Researcher: A loop tyrosine, flanked by an asparagine and a proline, marks the site on our target, a putative beta-lactamase-inhibitor-like PepSY-like domain-containing protein from Flavobacteriales. The design is a 91-residue minibinder.

The target sequence is: MKKIILGTGLFSLFAFTTVSCNNDDDTNTTQTVELNTLPTEGKNFVTTYFSGTEIARIEKHSPAKVDGTMYEVDFVNRDEVDFDQNGTWLKVEAEGNRPIPTGFILPSIVSYVKMNYPSLEIHQIERKYDGFELELTNDLDLIFNSTGEFIRIQP

The starting binder is: RHLRDLTPAELEAQFAGYAELSLSQLRAEEREIREEYAASGGADEAEFREQLREARALYVRSVRRLYEYYSYRLRGSAVVDRVYAEFLRAA

Computed backbone of the complex, before any changes:
């Protein structure tokens, strides 16, 4: 019974599933991939901002997660970068209380943190549809809009 | 998320540590400003004093921001209040 080979699955665009399958996520996969599998923008990001850090693992989610994450890059130092399907970063996080690189962050955001919290550093940044959320090295959360203007502290 | 797991005493110590780092940064900046002024032979005293004032204003803003956050997280703290006053006097 294992010989059904229709590898030319172009006609498999039809959904095989019915609602009776209760959405067990048989179509959701996670696989370890190599750096060259990342979209070019994602590869360039890693080599530009994490060149001194060895990659431990890259996972690809098919389909992307609900938040848009398709690629998760874990570094040996346990830092993490998440990318969407196009290789655009969605989340950058350092292990523990270490800071992240800031060269890719909108200058107004970096300046705000330096001017208001000079003894803290940016530990994590997440891209949202309407802006950015930062976590500083003491877990203080800051919210910025998409043009990098400060909105509020998020307790 | 780390702050949600910390005891009140640990949060108070974090505040003091970041305030101390802010003060250390101020002292380093003041030293640099004084060295530049001396190297110029005292060429522009008004600019020198303004640079010191600006460095101190940044320090005060930083410690105030830290104070506001830790006071909020602790729902008030006599320790944080006392340490805050001490760091303001240090400037």
């Amino acid at each position: 019974m294992k010989k059904i080979i229709l590898g030319t699955g172009l006609f498999s665009l039809f959904a095989f599933t019915t609602v009776s399958c209760n959405n067990d996520d048989d179509t959701n996969t996670t696989q370890t991939v190599e750096l060259n599998t990342l979209p070019t923008e994602g590869k360039n990001f890693v080599t530009t901002y994490f060149s001194g850090t060895e990659i431990a693992r890259i996972e690809k989610h098919s389909p992307a997660k609900v938040d848009g994450t398709m690629y998760e890059v874990d570094f040996v130092n346990r830092d993490e970068v998440d990318f969407d399907q196009n290789g655009t970063w969605l989340k950058v996080e350092a292990e523990g209380n270490r800071p992240i690189p800031t060269g890719f962050i909108l200058p107004s955001i970096v300046s705000y943190v330096k001017m208001n919290y000079p003894s803290l550093e940016i530990h994590q940044i997440e891209r949202k549809y309407d802006g950015f959320e930062l976590e500083l090295t003491n877990d203080l959360d800051l919210i910025f809009n998409s043009t990098g203007e400060f909105i509020r502290i998020q307790p | 998320r780390h702050l949600r797991d910390l005891t009140p005493a640990e949060l108070e110590a974090q505040f003091a540590g970041y305030a101390e780092l802010s003060l250390s940064q101020l002292r380093a900046e003041e030293r640099e400003i004084r060295e530049e002024y001396a190297a110029s032979g005292g060429a522009d005293e008004a600019e020198f004093r303004e640079q010191l004032r600006e460095a101190r204003a940044l320090y005060v803003r930083s410690v105030r921001r830290l104070y506001e956050y830790y006071s909020y997280r602790l729902r008030g703290s006599a320790v944080v209040d006392r340490v805050y006053a001490e760091f303001l006097r240090a400037a």

Modeller: Every structure and outcome here is computed, and none is measured. Each mutant is compared with the parent sequence, meaning the highest-ranked design up to that point.

Researcher: What does L21A do, in the binder's first helix?

Modeller: It ranks lower. Neither the start nor this mutant can be placed reliably on the target, so there are no contacts to explain the cost of the shorter side chain.

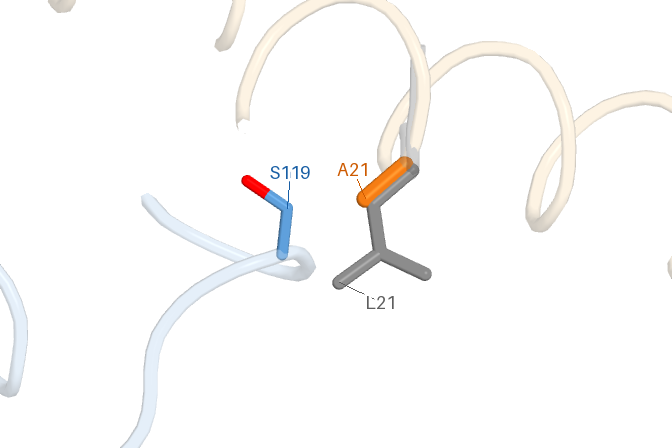
The L21A edit is shown near target S119, with the old side chain gray, the new one orange and the target's residues blue. Here and below, any dashes link polar atoms that lie close in one sampled model; the discussion ignores those that don't recur across predictions.

Researcher: And R65I, in the second helix?

Modeller: That mutant comes out behind in the prediction. A branched hydrocarbon replaces a long, charged side chain, but the binder's placement remains uncertain. The start is still the parent sequence.

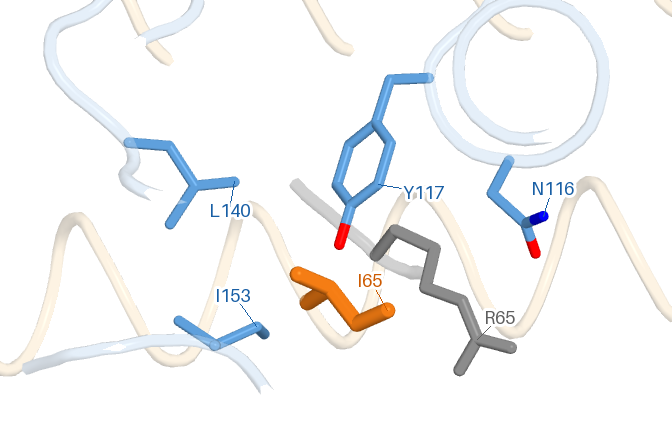
R65I is shown with target N116, Y117, L140 and I153.

Researcher: What about R65N together with Y69I, one helical turn along?

Modeller: Predicted binding is far stronger, and the binder now has a well-defined position. Its N65 hydrogen-bonds to both the backbone and side chain of target N116 and rests against Y117. Its I69 lies against target Y117 and L140. A short amide plausibly suits the loop's polar groups, while isoleucine suits the hydrophobic patch beside them. This mutant cannot divide the credit between the edits, and both enter the parent sequence.

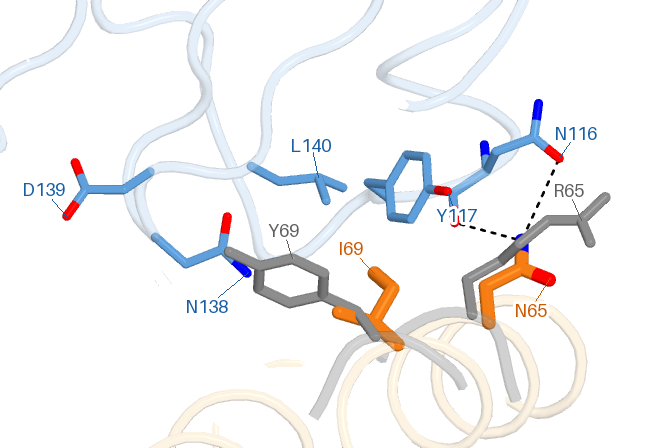
R65N and Y69I are shown with target N116, Y117, N138, D139 and L140.

Researcher: How does L21F fare on that background?

Modeller: Predicted affinity falls sharply. Binder L21 sits against target S119, whereas with phenylalanine no dependable arrangement emerges. The ring may be awkward beside that loop, though alanine's earlier result suggests that smaller is not automatically better.

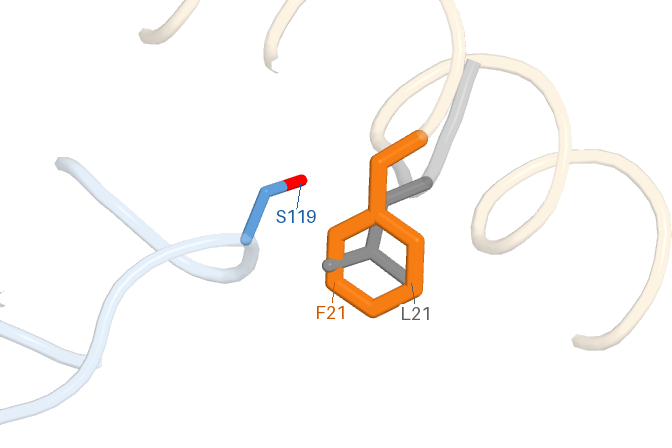
L21F is shown with target S119.

Researcher: What happens with R1L, in the loop at the binder's N-terminus?

Modeller: It ranks far lower. R1 only grazes target D139, and leucine grazes E135 and D139. Elsewhere, binder H2 gains a hydrogen bond to target D141, while binder Y18 and Q25 lose theirs to target S119 and P118 respectively, among other shifts. A positive charge probably suits these acidic neighbours better, but such light contact hardly explains so large a drop.

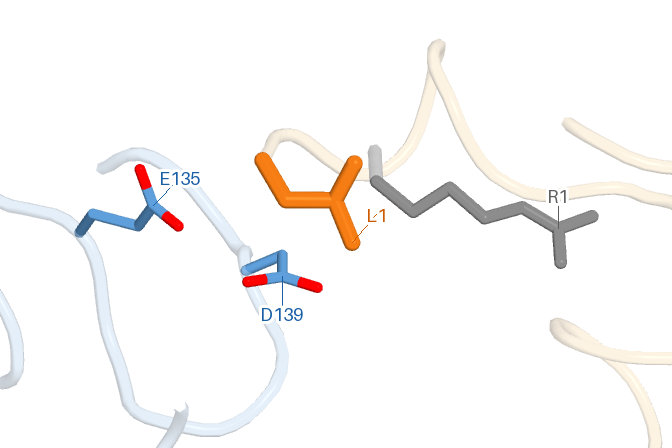
R1L is shown with target E135 and D139.

Researcher: Y18F removes a hydroxyl from the first helix. What follows?

Modeller: Predicted binding is much weaker. Binder Y18 lies against target L120 and N138, with a backbone hydrogen bond to S119, and the mutant has no trustworthy placement. Phenylalanine keeps both the ring and the backbone, so those contacts leave the loss unexplained.

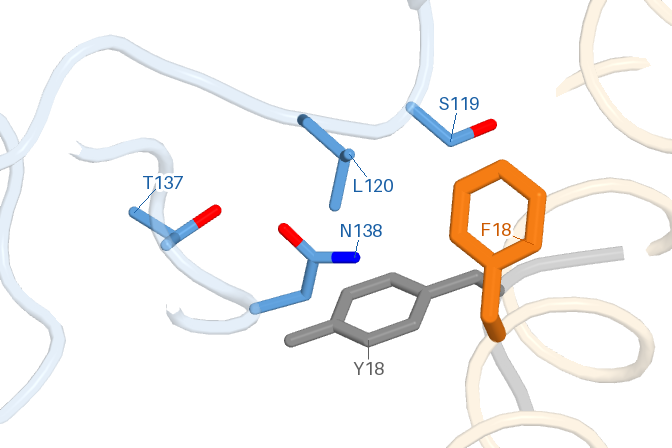
Y18F is shown with target S119, L120, T137 and N138.

Researcher: And N65T, exchanging one small polar residue for another?

Modeller: It comes out far behind in the prediction. N65 bonds to target N116 and touches Y117, but with threonine the complex becomes uncertain. Threonine is shorter and branches near the backbone, so it probably cannot reproduce the amide's hydrogen bonds.

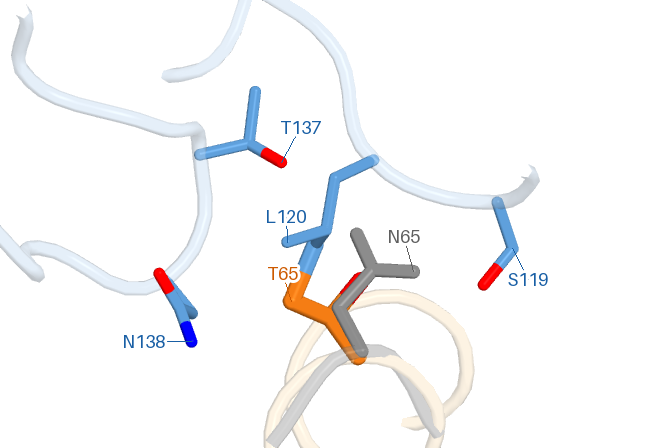
N65T is shown with the old binder laid onto the new pose, beside target S119, L120, T137 and N138.

Researcher: What does L58K do in the second helix?

Modeller: Predicted affinity falls a long way. L58 covers target M115 and P118, and lysine keeps only the proline contact. Hydrogen bonds rearrange elsewhere, and binder Y18 loses its contacts with target S119 and N138. Methionine and proline offer a nonpolar surface, which likely suits leucine better than a flexible, charged chain.

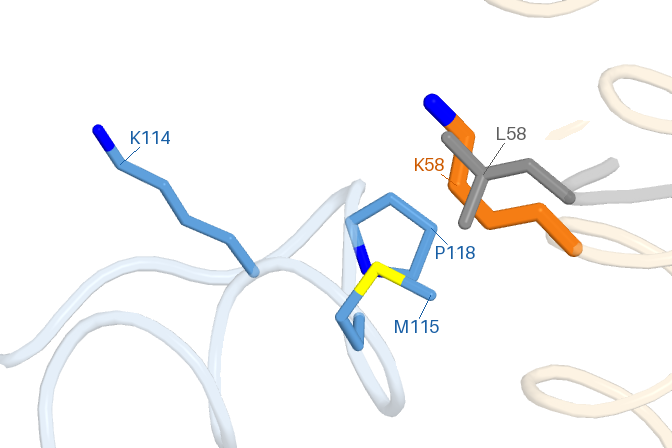
L58K is shown with target K114, M115 and P118.

Researcher: What about S62G, a turn further on?

Modeller: This mutant ranks higher. Serine rests on target P118, while glycine only brushes N116 and P118. Other binder residues gain contacts: Y59 with target P118, I69 with I153, and Y72 with P155. The backbone bond from binder Y18 to target S119 goes. Glycine usually costs helix stability, but here removing the side chain may let the helix settle closer. S62G joins the parent sequence.

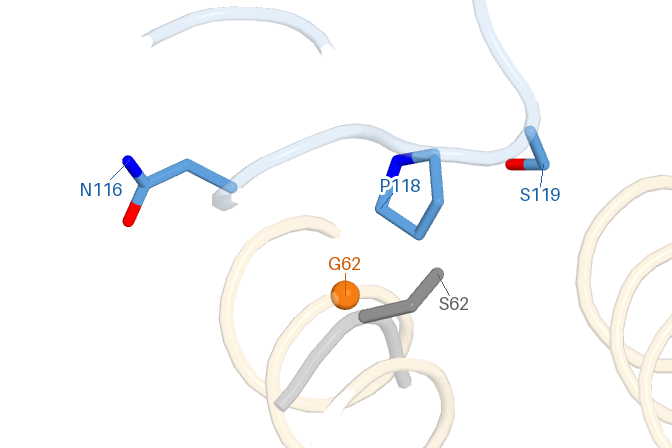
S62G is shown with target N116, P118 and S119.

Researcher: How does Y18K compare with that?

Modeller: It ranks much lower. The tyrosine's packing against target L120 and N138 gives way to an unreliable placement. A charge may be unwelcome next to L120, although the uncharged phenylalanine also lost ground.

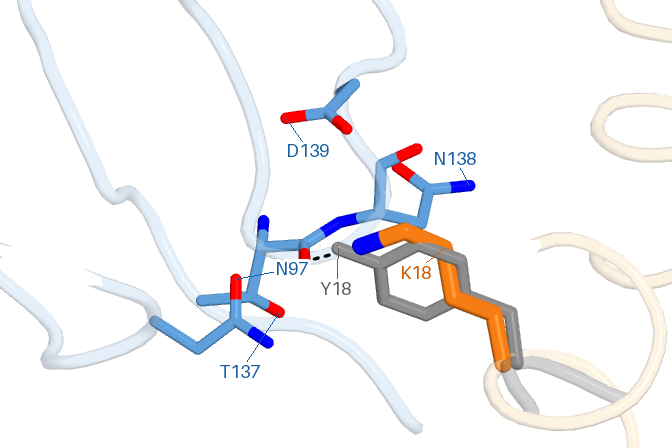
Y18K is shown with the old binder laid onto the new pose, beside target N97, T137, N138 and D139.

Researcher: And L58F?

Modeller: Predicted binding is far weaker. Phenylalanine meets target M115 and P118, just as leucine does. Binder Y72 leaves target P155, while binder H2, Q14 and Q25 gain contacts, so the contacts do not account for the result. Taken with lysine, it suggests that this spot needs leucine's shape as well as its nonpolar character.

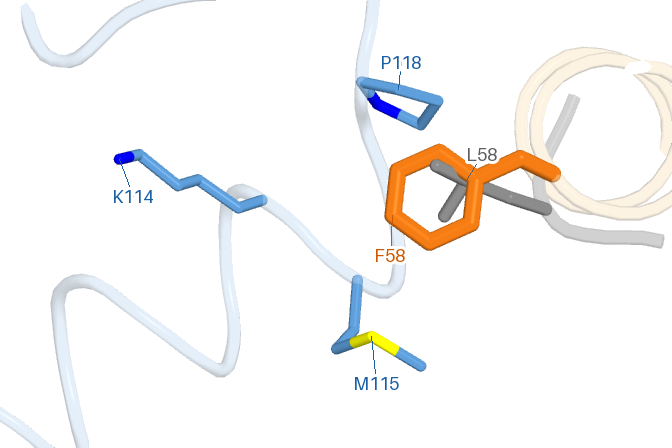
L58F is shown with target K114, M115 and P118.

Researcher: What does Y18L give?

Modeller: It comes out ahead in the prediction. Leucine keeps the contact with target L120 and gives up N138. Binder H2 gains a hydrogen bond to target D141, binder Q25 gains one to S119, and binder R61 trades the backbone of M115 for N116. Binder Y72 loses target P155.

A compact aliphatic group may fit L120 better than either ring or lysine. The H2 and Q25 bonds also appear in mutants that rank far lower, so they are insufficient as an explanation. Y18L is carried into the parent sequence.

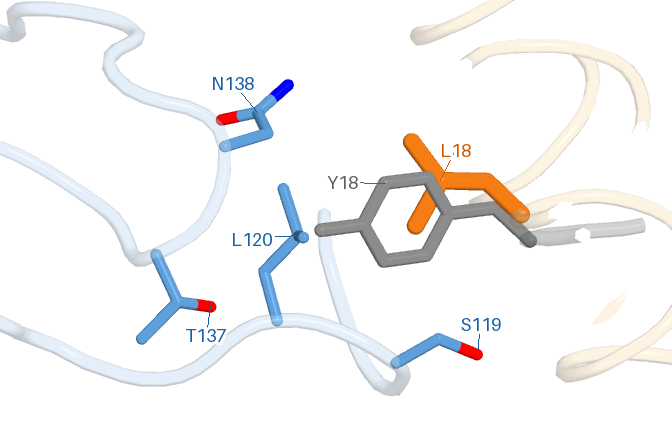
Y18L is shown with target S119, L120, T137 and N138.

Researcher: N65R restores the starting residue. How does that rank?

Modeller: Far lower. In this parent sequence, N65 bonds to the backbone of target N116 and lies against Y117. Arginine merely skims both, and binder R61 loses its bond to N116. This isolates a large contribution from asparagine, probably because its amide sits at a suitable distance from the target backbone.

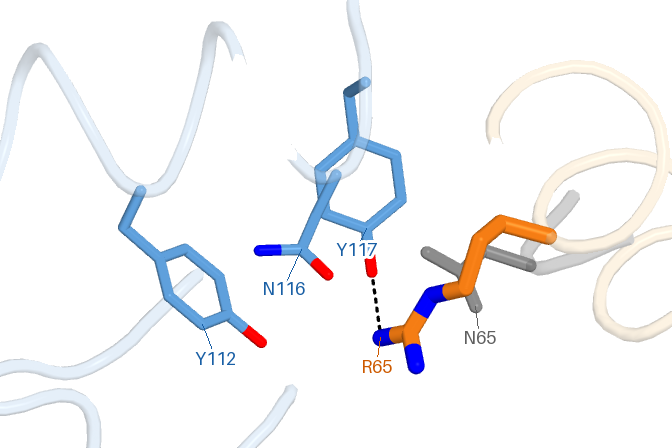
N65R is shown with target Y112, N116 and Y117.

Researcher: And the matching reversal, I69Y?

Modeller: Predicted affinity falls, though less steeply. I69 touches target Y117, L140 and I153, whereas tyrosine retains only L140 and the binder shifts. Binder L66 moves from target Y117 to L120, binder L21 and Y72 pick up contacts, and the H2 and Q25 hydrogen bonds disappear. Isoleucine therefore contributes too, apparently by fitting a patch that the longer ring cannot occupy in the same way.

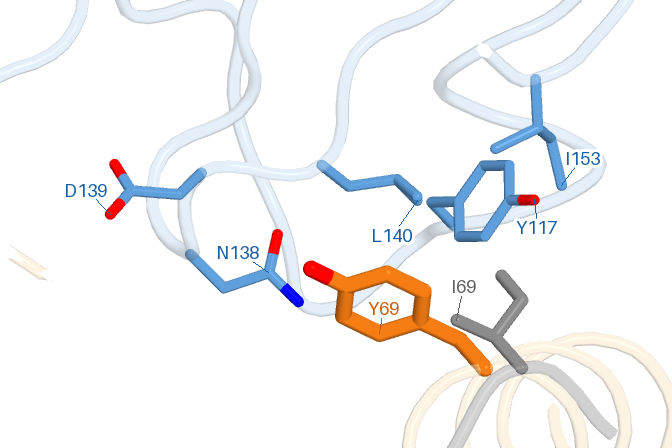
I69Y is shown with target Y117, N138, D139, L140 and I153.

Researcher: What about R73W, further along the second helix?

Modeller: Predicted binding is essentially unchanged. Arginine hydrogen-bonds to the backbone of target Q154, while tryptophan leans on P155. Aromatic rings often pair well with proline, so one interaction may offset the other. The parent sequence keeps R73.

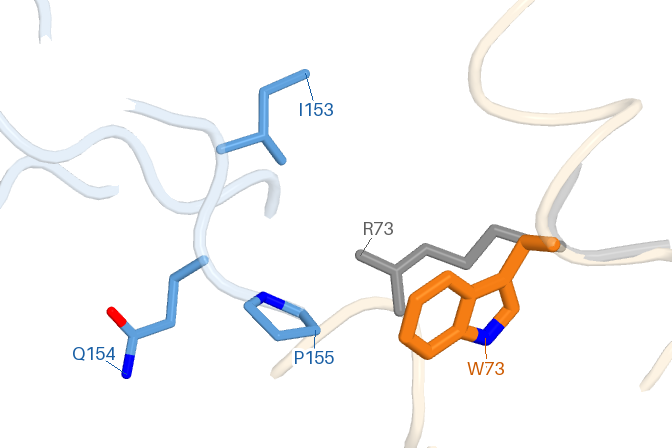
R73W is shown with target I153, Q154 and P155.

Researcher: Which design stands highest overall?

Modeller: The one carrying Y18L, S62G, R65N and Y69I. It ranks far higher than the start and has a confidently predicted interface.

Its sequence is: RHLRDLTPAELEAQFAGLAELSLSQLRAEEREIREEYAASGGADEAEFREQLREARALYVRGVRNLYEIYSYRLRGSAVVDRVYAEFLRAA

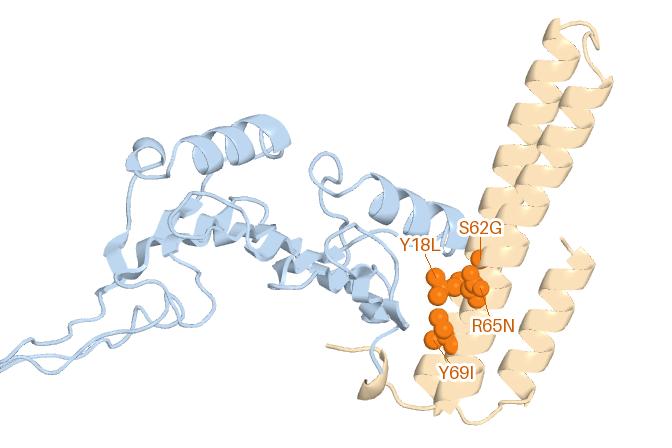
The whole final complex is shown with the target pale blue, the binder pale orange and the side chains that differ from the start as orange spheres.

Researcher: So what does this target want from a binder?

Modeller: The predictions favor a helix lying closely along the target from M115 to P118. On the binder, that means leucine at 58 against target M115 and P118, glycine at 62 leaving room beside P118, and asparagine at 65 bonding to the N116 backbone. Isoleucine at 69 spans target Y117, L140 and I153. From the other helix, leucine at 18 meets target L120.

Polar contacts surround this core in the model. Binder R1 forms a salt bridge with target D139, and hydrogen bonds join binder H2 to target D141, S22 and Q25 to S119, R61 to N116, and Y70 to N138. Of these binder positions, only R1 is varied here. Position 73 accepts either arginine or tryptophan.

The predictions disfavor aromatic rings in place of the binder's aliphatic residues at 18, 21, 58 and 69, lysine at 18 or 58, alanine at 21, and leucine at 1. At 65, they favor keeping the short amide and avoiding isoleucine, threonine and arginine.